The target is saccharopine dehydrogenase from a bacterium of the Terrabacteria group. Its binding site combines a strand and tail at the C-terminal end of the sequence shown with a neighboring stretch rich in acidic residues.

Target sequence: MKITVLGGAGDMGSRAVRDLAKSEEVTELVIADINIAAAKKLADALGEKVKAVYIDANRPETLISAMQGKDVVASAMGPFYKFEKVAVEAAIASNVHYVSICDDYDAAESILTLDEKAKNANLSILTGLGWTPGISNILARKGADELDEVEEINIYWAGSASDATGLAVTLHTIHIFTGKVTSFIDGKKIEIPAGSGKEKVEFLEPLDFVDMYHLGHPEPVTLPLYLEGVKTVTLKGGLKESYLNKLAIVISRLGLTNTPSKKQFVGNVIKTVLPILEKIQKPAVPLSGIRVDVKGYLNGKRQHLVYQAVDHMSNLTGVPLAIGAMMMARGEITRKGVFAPEAAVNPDRFIKELAERNIKVVQTKGVS

The starting design is a 69-residue minibinder: MKESDYNYQYQEYSYLDGVEIVRLRRWPKGSEATDKDAPGTTFQYFNLNDPEEKAAFEKAHERYKKYQQ

The two are predicted to dock like this:
């Protein structure tokens, strides 16, 4: 199989590249990145089947060139609110299957309009197969498949500034704390202020309790499309560093992040100041977590299923992308059109692939 | 402090690869479960796949079960 990874020299993309490079089924692996020097360095470290090419998402002809003759394109090329649609359009134009870690709900909604175009081209376009979205969607599908009726899904993610670094993660965090976000409540899409709805949620150790807030990710938009009968899908997230959550909320409420240029300026200020603040504050454990609560009925009885995982953010994000690309290239993902993971990824097969890479999913419940 | 002055919680962790862990958490009444430094707070882990740890869990569970309300 021949695979191109867009953004393959970045933190999340390089993790996917390293996983794909270990597979003998992958006969050609292309690292496509704007940072060609980093892409070449990584390719040289991984062997002769791994190549590097330059791309620029603002120049779609470079994307098409990188996609020619490949079986699957995997994308870690963010920010996805800028680049997901152009990458999907390039994949359709190149007649290649596509999987991404897209984490922006408005980008996910936008590319759903390309469903008929992808179907007519006989292509699979899978958006949002990372940590959240990705693992979260698959755990939601797993829980829903175990119930007669699914009523409510609550998705929780916890990150740490010490687990992921750089401007891109900072810009994403600012973006998802900004404005209003879409949720799904009582059978309806609603707008909720980002950073509202504070709730303390317990994750696996060593994360433990983290403050959770309504934030903008695709799951409340996509899960209702594919899980018939669900009434409520919420997503909350937060950083283990409570002061960073508070800072992001205050910055957003002061209107300092309501344009791309303001987000860029504030992101640069935070990048400069954050190392100083981290010296004053006790550093958080450099781990990230996912928790998915699935509530409904089995045989007329109320059920509450809880699935969790904990790992480094790059593992939780990059490994799902690699698994998705391989499953797609093997023909294990056969749905055509544009879709989210819960629509077409076999949950038990995916969870088994995670476990083979030491990402262990656990069901948690109280014992009386 | 008496044993009746504590909250008790057992949490099951059922890993999909077959590992079964139970955590016993004890913390003083009047403190938040999130306060790991509250006096008398303890965490015990029992691997139920190990017969010695399973027996230890069963003993601990019976000892403290009467204080679970």
């Amino acid at each position: 199989m021949k695979i191109t990874v867009l953004g393959g020299a970045g933190d999340m993309g390089s993790r996917a590249v390293r996983d794909l490079a270990k597979s003998e089924e992958v006969t050609e692996l292309v690292i496509a990145d704007i940072n060609i020097a980093a892409a070449k360095k990584l390719a040289d470290a991984l062997g002769e089947k791994v190549k590097a090419v330059y791309i620029d998402a603002n120049r779609p002809e470079t994307l098409i060139s990188a996609m020619q003759g490949k079986d699957v394109v995997a994308s870690a090329m963010g920010p996805f609110y800028k680049f997901e649609k152009v990458a999907v359009e390039a994949a359709i134009a190149s007649n290649v299957h596509y999987v991404s870690i897209c984490d922006d709900y408005d980008a996910a909604e936008s590319i759903l309009t390309l469903d008929e175009k992808a179907k007519n081209a006989n292509l699979s376009i899978l958006t949002g197969l990372g940590w959240t979205p990705g693992i979260s969607n698959i755990l939601a599908r797993k829980g829903a498949d175990e119930l007669d009726e699914v009523e409510e899904i609550n998705i929780y993610w916890a990150g740490s500034a010490s687990d992921a670094t750089g401007l891109a993660v900072t810009l994403h965090t600012i973006h998802i704390f900004t404005g209003k976000v879409t949720s799904f409540i009582d059978g309806k899409k609603i707008e909720i202020p980002a950073g509202s709805g504070k709730e303390k949620v317990e994750f696996l150790e060593p994360l433990d309790f983290v403050d959770m807030y309504h934030l903008g990710h695709p799951e409340p938009v996509t899960l209702p499309l594919y899980l018939e009968g669900v009434k409520t899908v919420t997503l909350k997230g937060g950083l283990k560093e409570s002061y960073l959550n508070k800072l992001a909320i205050v910055i957003s409420r002061l209107g300092l992040t309501n344009t791309p240029s303001k987000k860029q300026f504030v992101g640069n200020v935070i990048k400069t100041v954050l190392p100083i603040l981290e010296k004053i504050q006790k550093p958080a454990v450099p781990l990230s977590g996912i928790r998915v609560d699935v509530k409904g009925y089995l045989n007329g009885k109320r059920q509450h299923l809880v699935y969790q995982a904990v790992d480094h953010m790059s593992n939780l994000t990059g490994v799902p992308l690699a698994i998705g690309a391989m499953m797609m290239a093997r023909g294990e993902i056969t749905r055509k059109g544009v879709f989210a993971p819960e629509a077409a990824v076999n949950p038990d097969r995916f969870i088994k692939e995670l476990a083979e890479r030491n990402i262990k999913v656990v069901q948690t419940k109280g014992v009386s | 402090m008496k044993e009746s002055d504590y909250n008790y919680q057992y949490q099951e962790y059922s890993y999909l690869d077959g590992v079964e862990i139970v955590r016993l958490r004890r913390w003083p009444k009047g403190s938040e479960a999130t306060d790991k430094d509250a006096p008398g707070t303890t965490f015990q882990y029992f691997n139920l796949n190990d017969p010695e740890e399973k027996a230890a869990f069963e003993k601990a569970h019976e000892r403290y079960k009467k204080y679970q309300q």

The binder's first strand pairs, backbone to backbone, with target residues Val361 to Val367, while other binder side chains reach the target's Glu202, Glu205 and Asp208. All structures and binding outcomes here come from computational prediction, not measurement. Each trial alters the binder and is compared with the running best, initially the starting design.

What happens when p.Tyr15Glu and p.Tyr45Leu are made together? Binder Tyr15, on the first strand, rests against target Lys360 and Val362, and Tyr45, on the third, hydrogen-bonds to target Glu205. Predicted binding is weaker, and the variant cannot be placed reliably on the target. Losing either tyrosine's contacts could be responsible.

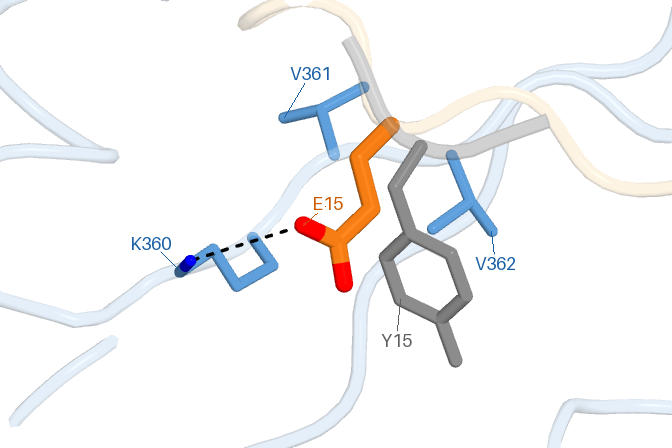
The p.Tyr15Glu change beside target Lys360, Val361 and Val362, with the old side chain gray, the new one orange and target residues blue. Only one of the repeated predictions is pictured each time, with dashes for its possible hydrogen bonds; some don't hold up in repeat predictions, and the text doesn't count them.

How does the binder respond to p.Gln11Thr with p.His61Arg? Gln11, on its first strand, and His61, on its helix, hydrogen-bond to the target backbone at Lys365 and Ser368, respectively. Predicted affinity is about the same, and neither change is kept. Both new side chains only graze the target, but backbone bonds rearrange along the target's tail, which may compensate.

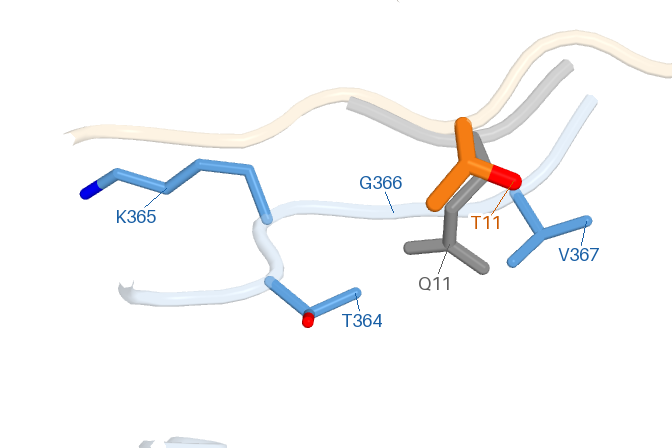
The p.Gln11Thr change beside target Thr364 through Val367.

What do neighboring aspartates, p.Gln11Asp and p.Glu12Asp, do to the first strand? Both original residues hydrogen-bond to the backbone of target Lys365, and Glu12 also lies against that lysine and target Val367. The pair is computed to be unfavorable. No dependable complex emerges, perhaps because aspartate is short and poorly suited to strands.

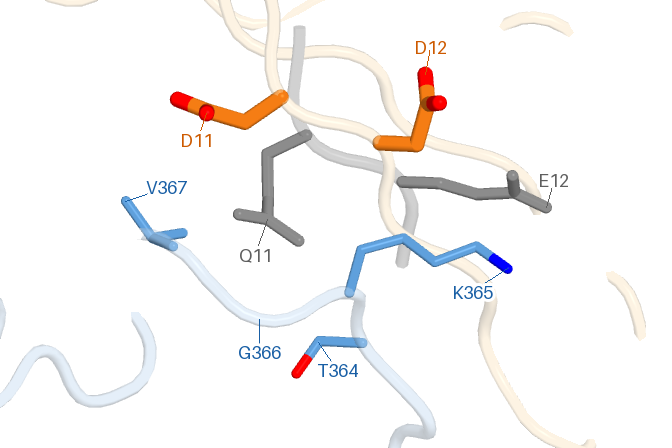
The p.Gln11Asp and p.Glu12Asp changes near target Lys365 and Val367.

What follows from combining p.Asp17Gly and p.Arg25Pro? Asp17, in a binder loop, forms a salt bridge with target Lys360, as Arg25, on the second strand, does with target Glu202. The predicted effect is negative, and the binder's position becomes uncertain. Neither replacement can form a salt bridge, and proline may also distort the strand.

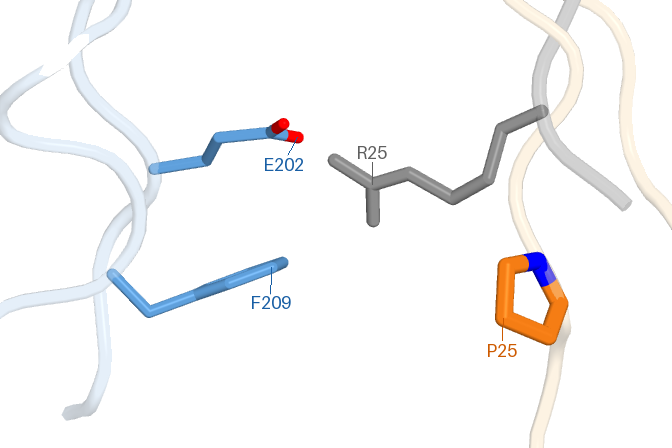
The p.Arg25Pro change, laid onto the earlier design's pose, near target Glu202 and Phe209.

Does p.Ser14Leu make a difference? Binder Ser14 pairs with target Gln363 through the backbone of the first strand. Predicted binding is essentially unchanged, so serine stays. Leucine preserves the pairing and adds contact with target Gln363 and Lys365, showing that extra contact need not bring a predicted gain.

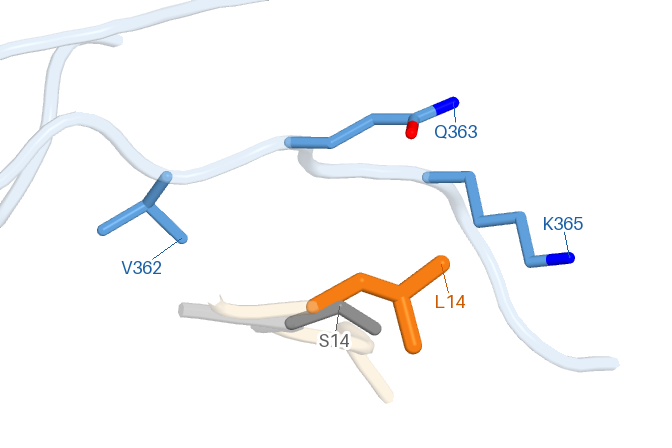
The p.Ser14Leu change beside target Val362, Gln363 and Lys365.

What about reversing a charge with p.Arg25Glu? Binder Arg25 is salt-bridged to target Glu202. Predicted affinity is lower, with no trustworthy bound arrangement. The likely reason is that attraction to an acidic patch has become repulsion, consistent with the earlier trial that removed this arginine.

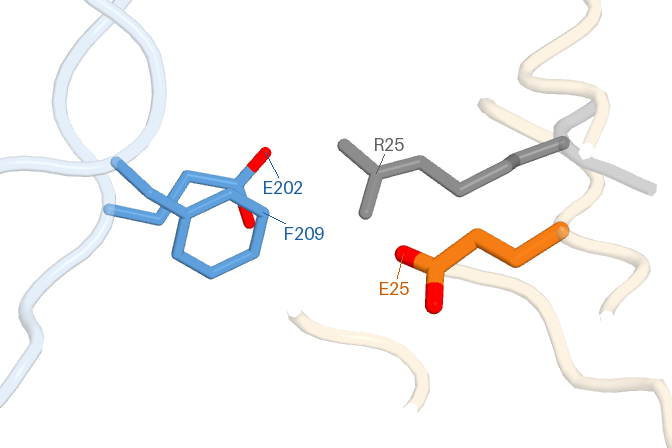
The p.Arg25Glu change near target Glu202 and Phe209.

How does p.Ser14Gln fare? The binder's serine again contributes a backbone bond to target Gln363. This change is computed to be unfavorable, and the binding mode is unresolved. The contacts do not explain why: glutamine could make the same backbone bond, and the similarly sized leucine is tolerated.

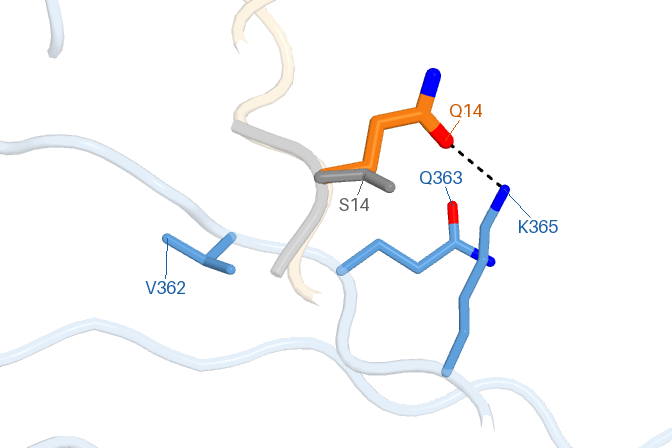
The p.Ser14Gln change beside target Val362, Gln363 and Lys365.

What is the effect of p.Tyr45Ser? Binder Tyr45 reaches from the third strand to hydrogen-bond with target Glu205. Predicted binding is weaker, and the variant has no well-defined placement. Serine also has a hydroxyl but is probably too short to span the gap; the leucine tried earlier could not supply that bond either.

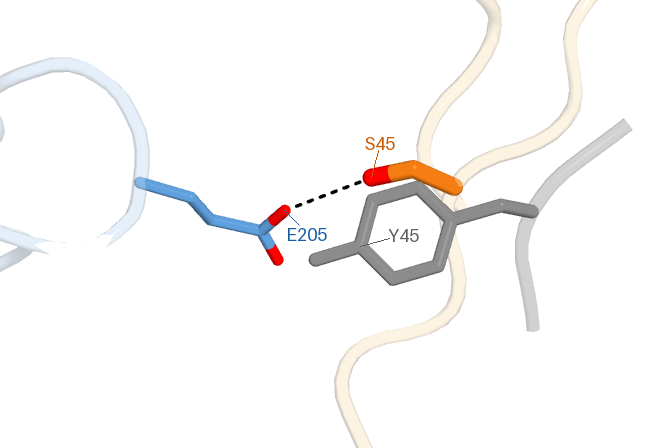
The p.Tyr45Ser change near target Glu205.

What comes of pairing p.Tyr10Phe with p.Gln11Met? On the binder's first strand, Tyr10 lies against target Val367 and pairs with its backbone, while Gln11 hydrogen-bonds to the backbone of target Lys365. Predicted affinity is far higher, and this variant becomes the running best.

Phe10 keeps the tyrosine's contacts, and Met11 settles against target Thr364 and Lys365. Elsewhere, binder His61 gains contact with target Val367, and binder Glu12 stops pressing against target Lys365. Methionine's flexible, nonpolar chain plausibly suits the hydrocarbon portions of threonine and lysine, but neither change is tested alone, so the credit belongs to the pair.

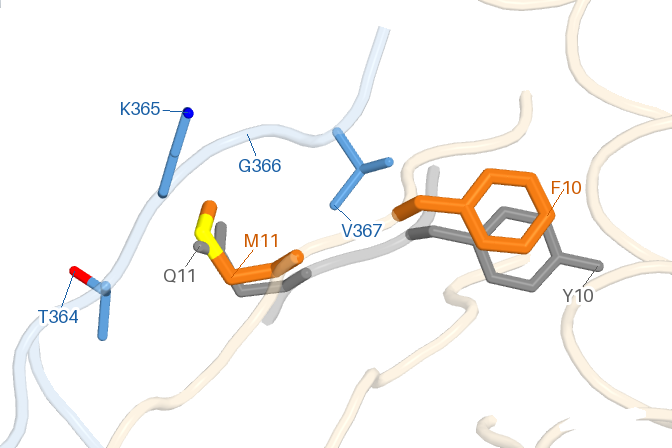
The p.Tyr10Phe and p.Gln11Met changes beside target Thr364 through Val367.

How does p.Leu16Phe affect the loop after the first strand? In the running best, Leu16 touches Ile351 on a target helix. The predicted effect is positive, and the change is carried forward. Phenylalanine retains that contact and also reaches target Lys142, Tyr307 and Val361, suggesting that the ring fills this largely nonpolar recess more completely.

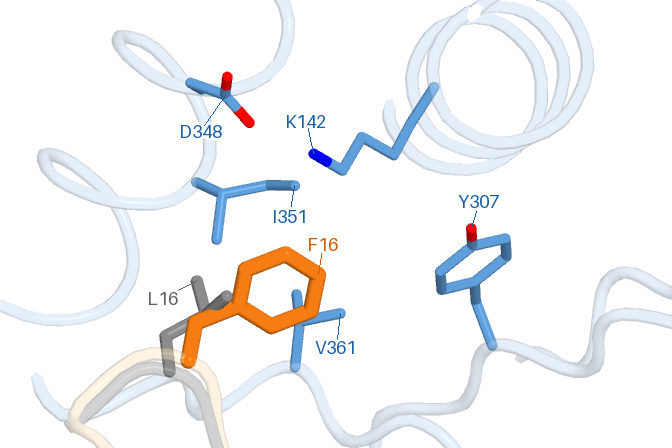
The p.Leu16Phe change among target Lys142, Tyr307, Asp348, Ile351 and Val361.

What if p.Tyr13Arg puts a positive charge on the first strand? Binder Tyr13 sits against target Leu204, Val362 and Thr364. With arginine there, predicted binding is weaker. It forms a salt bridge with target Glu205 and still meets Leu204 and Val362, but loses Thr364. The charge pair apparently cannot make up for the ring's coverage of this patch.

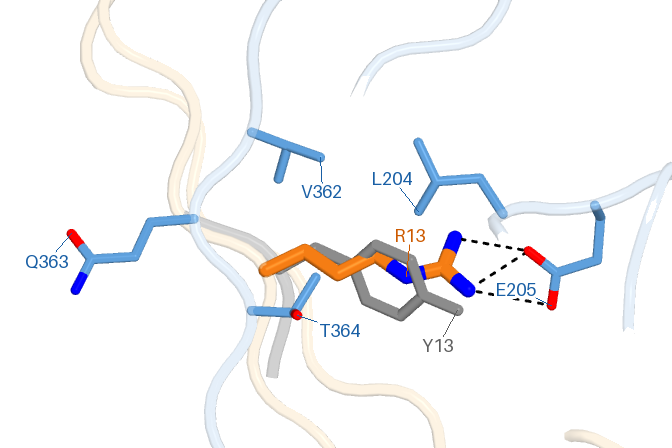
The p.Tyr13Arg change near target Leu204, Glu205, Val362 and Thr364.

Does removing a hydroxyl through p.Tyr15Phe matter? Binder Tyr15 leans on target Lys360 and Val362. Predicted affinity hardly moves, and tyrosine remains. Phenylalanine makes the same contacts, so the ring probably does the work here.

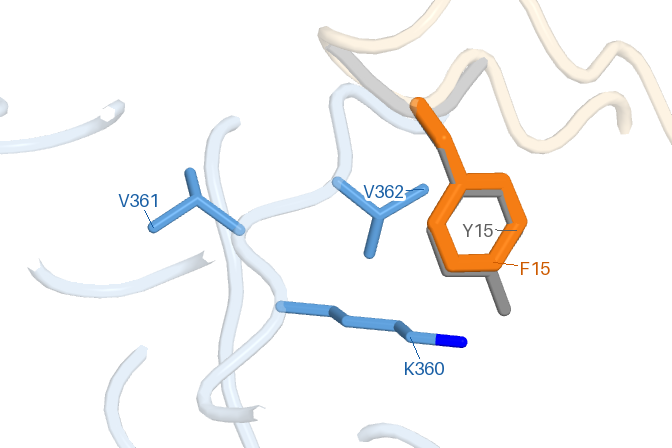
The p.Tyr15Phe change beside target Lys360, Val361 and Val362.

How do the branched side chains of p.Ser14Ile and p.Tyr15Thr perform? Binder Ser14 pairs with target Gln363, and Tyr15 covers target Lys360 and Val362. Together the changes are computed to be unfavorable. Ile14 keeps the backbone bond, but Thr15 scarcely reaches the target.

Farther away, binder Thr34 leaves target Lys200 and Phe209, binder Lys36 loses its salt bridge to target Asp208, and binder Asp35 approaches that like-charged residue. Loss of the ring may contribute, as in the first trial, though its effect is not isolated.

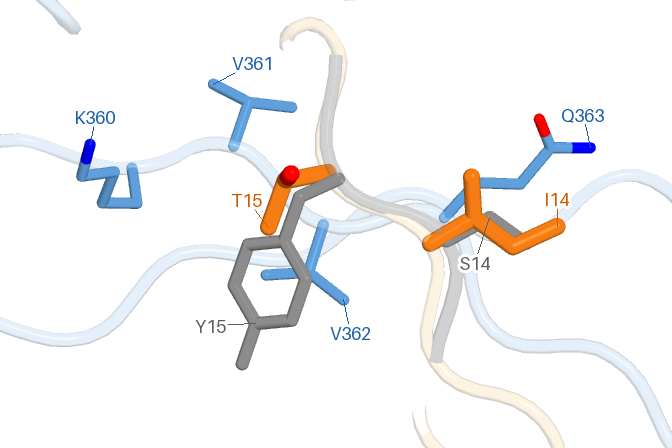
The p.Ser14Ile and p.Tyr15Thr changes beside target Lys360 through Gln363.

What does an aromatic ring do in p.Glu12Phe? Binder Glu12 shares a backbone bond with target Lys365. The predicted effect is roughly neutral, leaving the running best as it is. Phe12 keeps the bond and lies against the lysine, but binder Phe10 loses its hold on target Val367, and binder Met11 trades contact with target Lys365 for Val367. Binder Gln9 gains hydrogen bonds to the target's tail, so gains and losses may cancel.

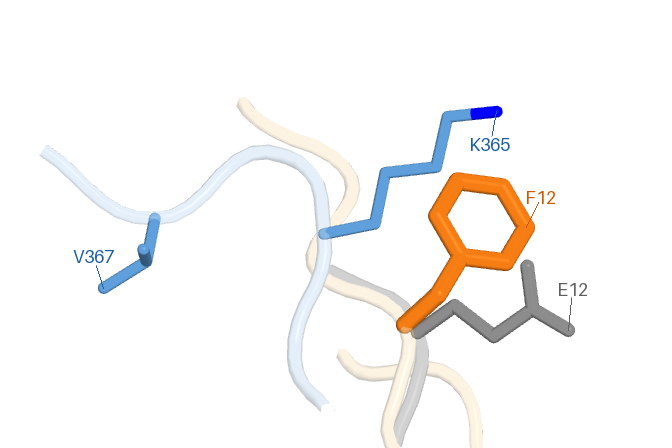
The p.Glu12Phe change near target Lys365 and Val367.

And what does p.Glu12Leu do at the same position? It replaces the same glutamate, paired with target Lys365. Predicted binding is stronger, and leucine joins the running best. The backbone bond persists with no new contact to explain the gain. Leucine may favor the strand more than glutamate or aspartate does, while avoiding the rearrangement seen with phenylalanine.

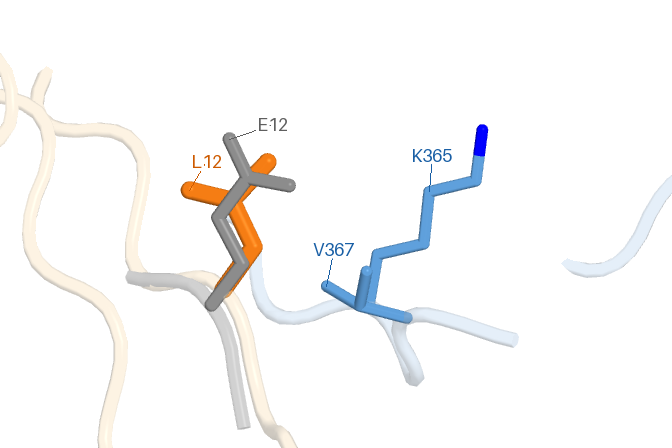
The p.Glu12Leu change near target Lys365 and Val367.

What results from enlarging a helix residue with p.Phe57Trp? Binder Phe57 only brushes target Val367. Predicted affinity stays about level, and the change is not kept. Tryptophan's contact is just as marginal, probably because this position lies at the fringe of the interface.

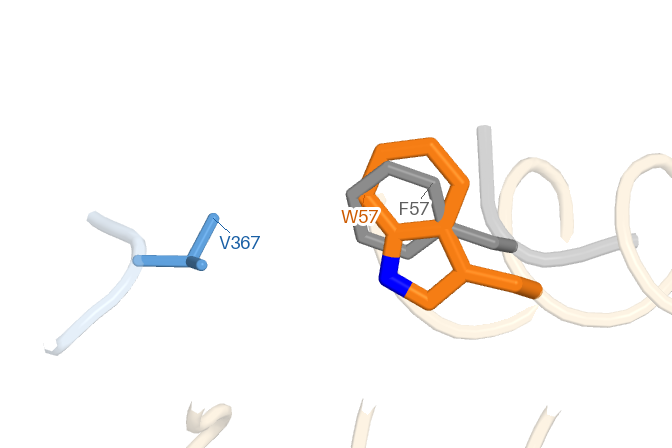
The p.Phe57Trp change near target Val367.

The best design overall carries p.Tyr10Phe, p.Gln11Met, p.Glu12Leu and p.Leu16Phe. Its interface is modelled with confidence, and its predicted affinity is far higher than that of the starting design.

Its sequence is: MKESDYNYQFMLYSYFDGVEIVRLRRWPKGSEATDKDAPGTTFQYFNLNDPEEKAAFEKAHERYKKYQQ

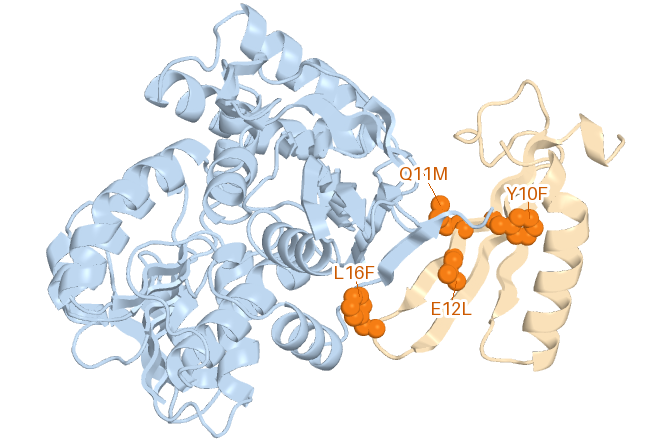
The whole final complex, with the target pale blue, the binder pale orange and side chains that differ from the start as orange spheres.

Against this target, the predictions favor a binder strand whose positions 10, 12 and 14 pair with the backbone of target Val367, Lys365 and Gln363. Along that strand they favor Phe10 together with Met11, leucine at 12, tyrosine at 13 over the patch around target Leu204, and an aromatic ring at 15. Serine suffices at 14, and phenylalanine at 16 suits the recess by target Tyr307 and Ile351. The target's acidic stretch calls for polar partners: binder Arg23 and Arg25 for Glu202, binder Tyr45 for Glu205, and binder Lys36 for Asp208, although Arg23 and Lys36 are never varied.

The predictions disfavor arginine at binder position 13, glutamine at 14, glutamate at 25 and serine at 45. On the less direct evidence of paired changes, they also argue against aspartates at 11 and 12, proline at 25 and loss of the ring at 15.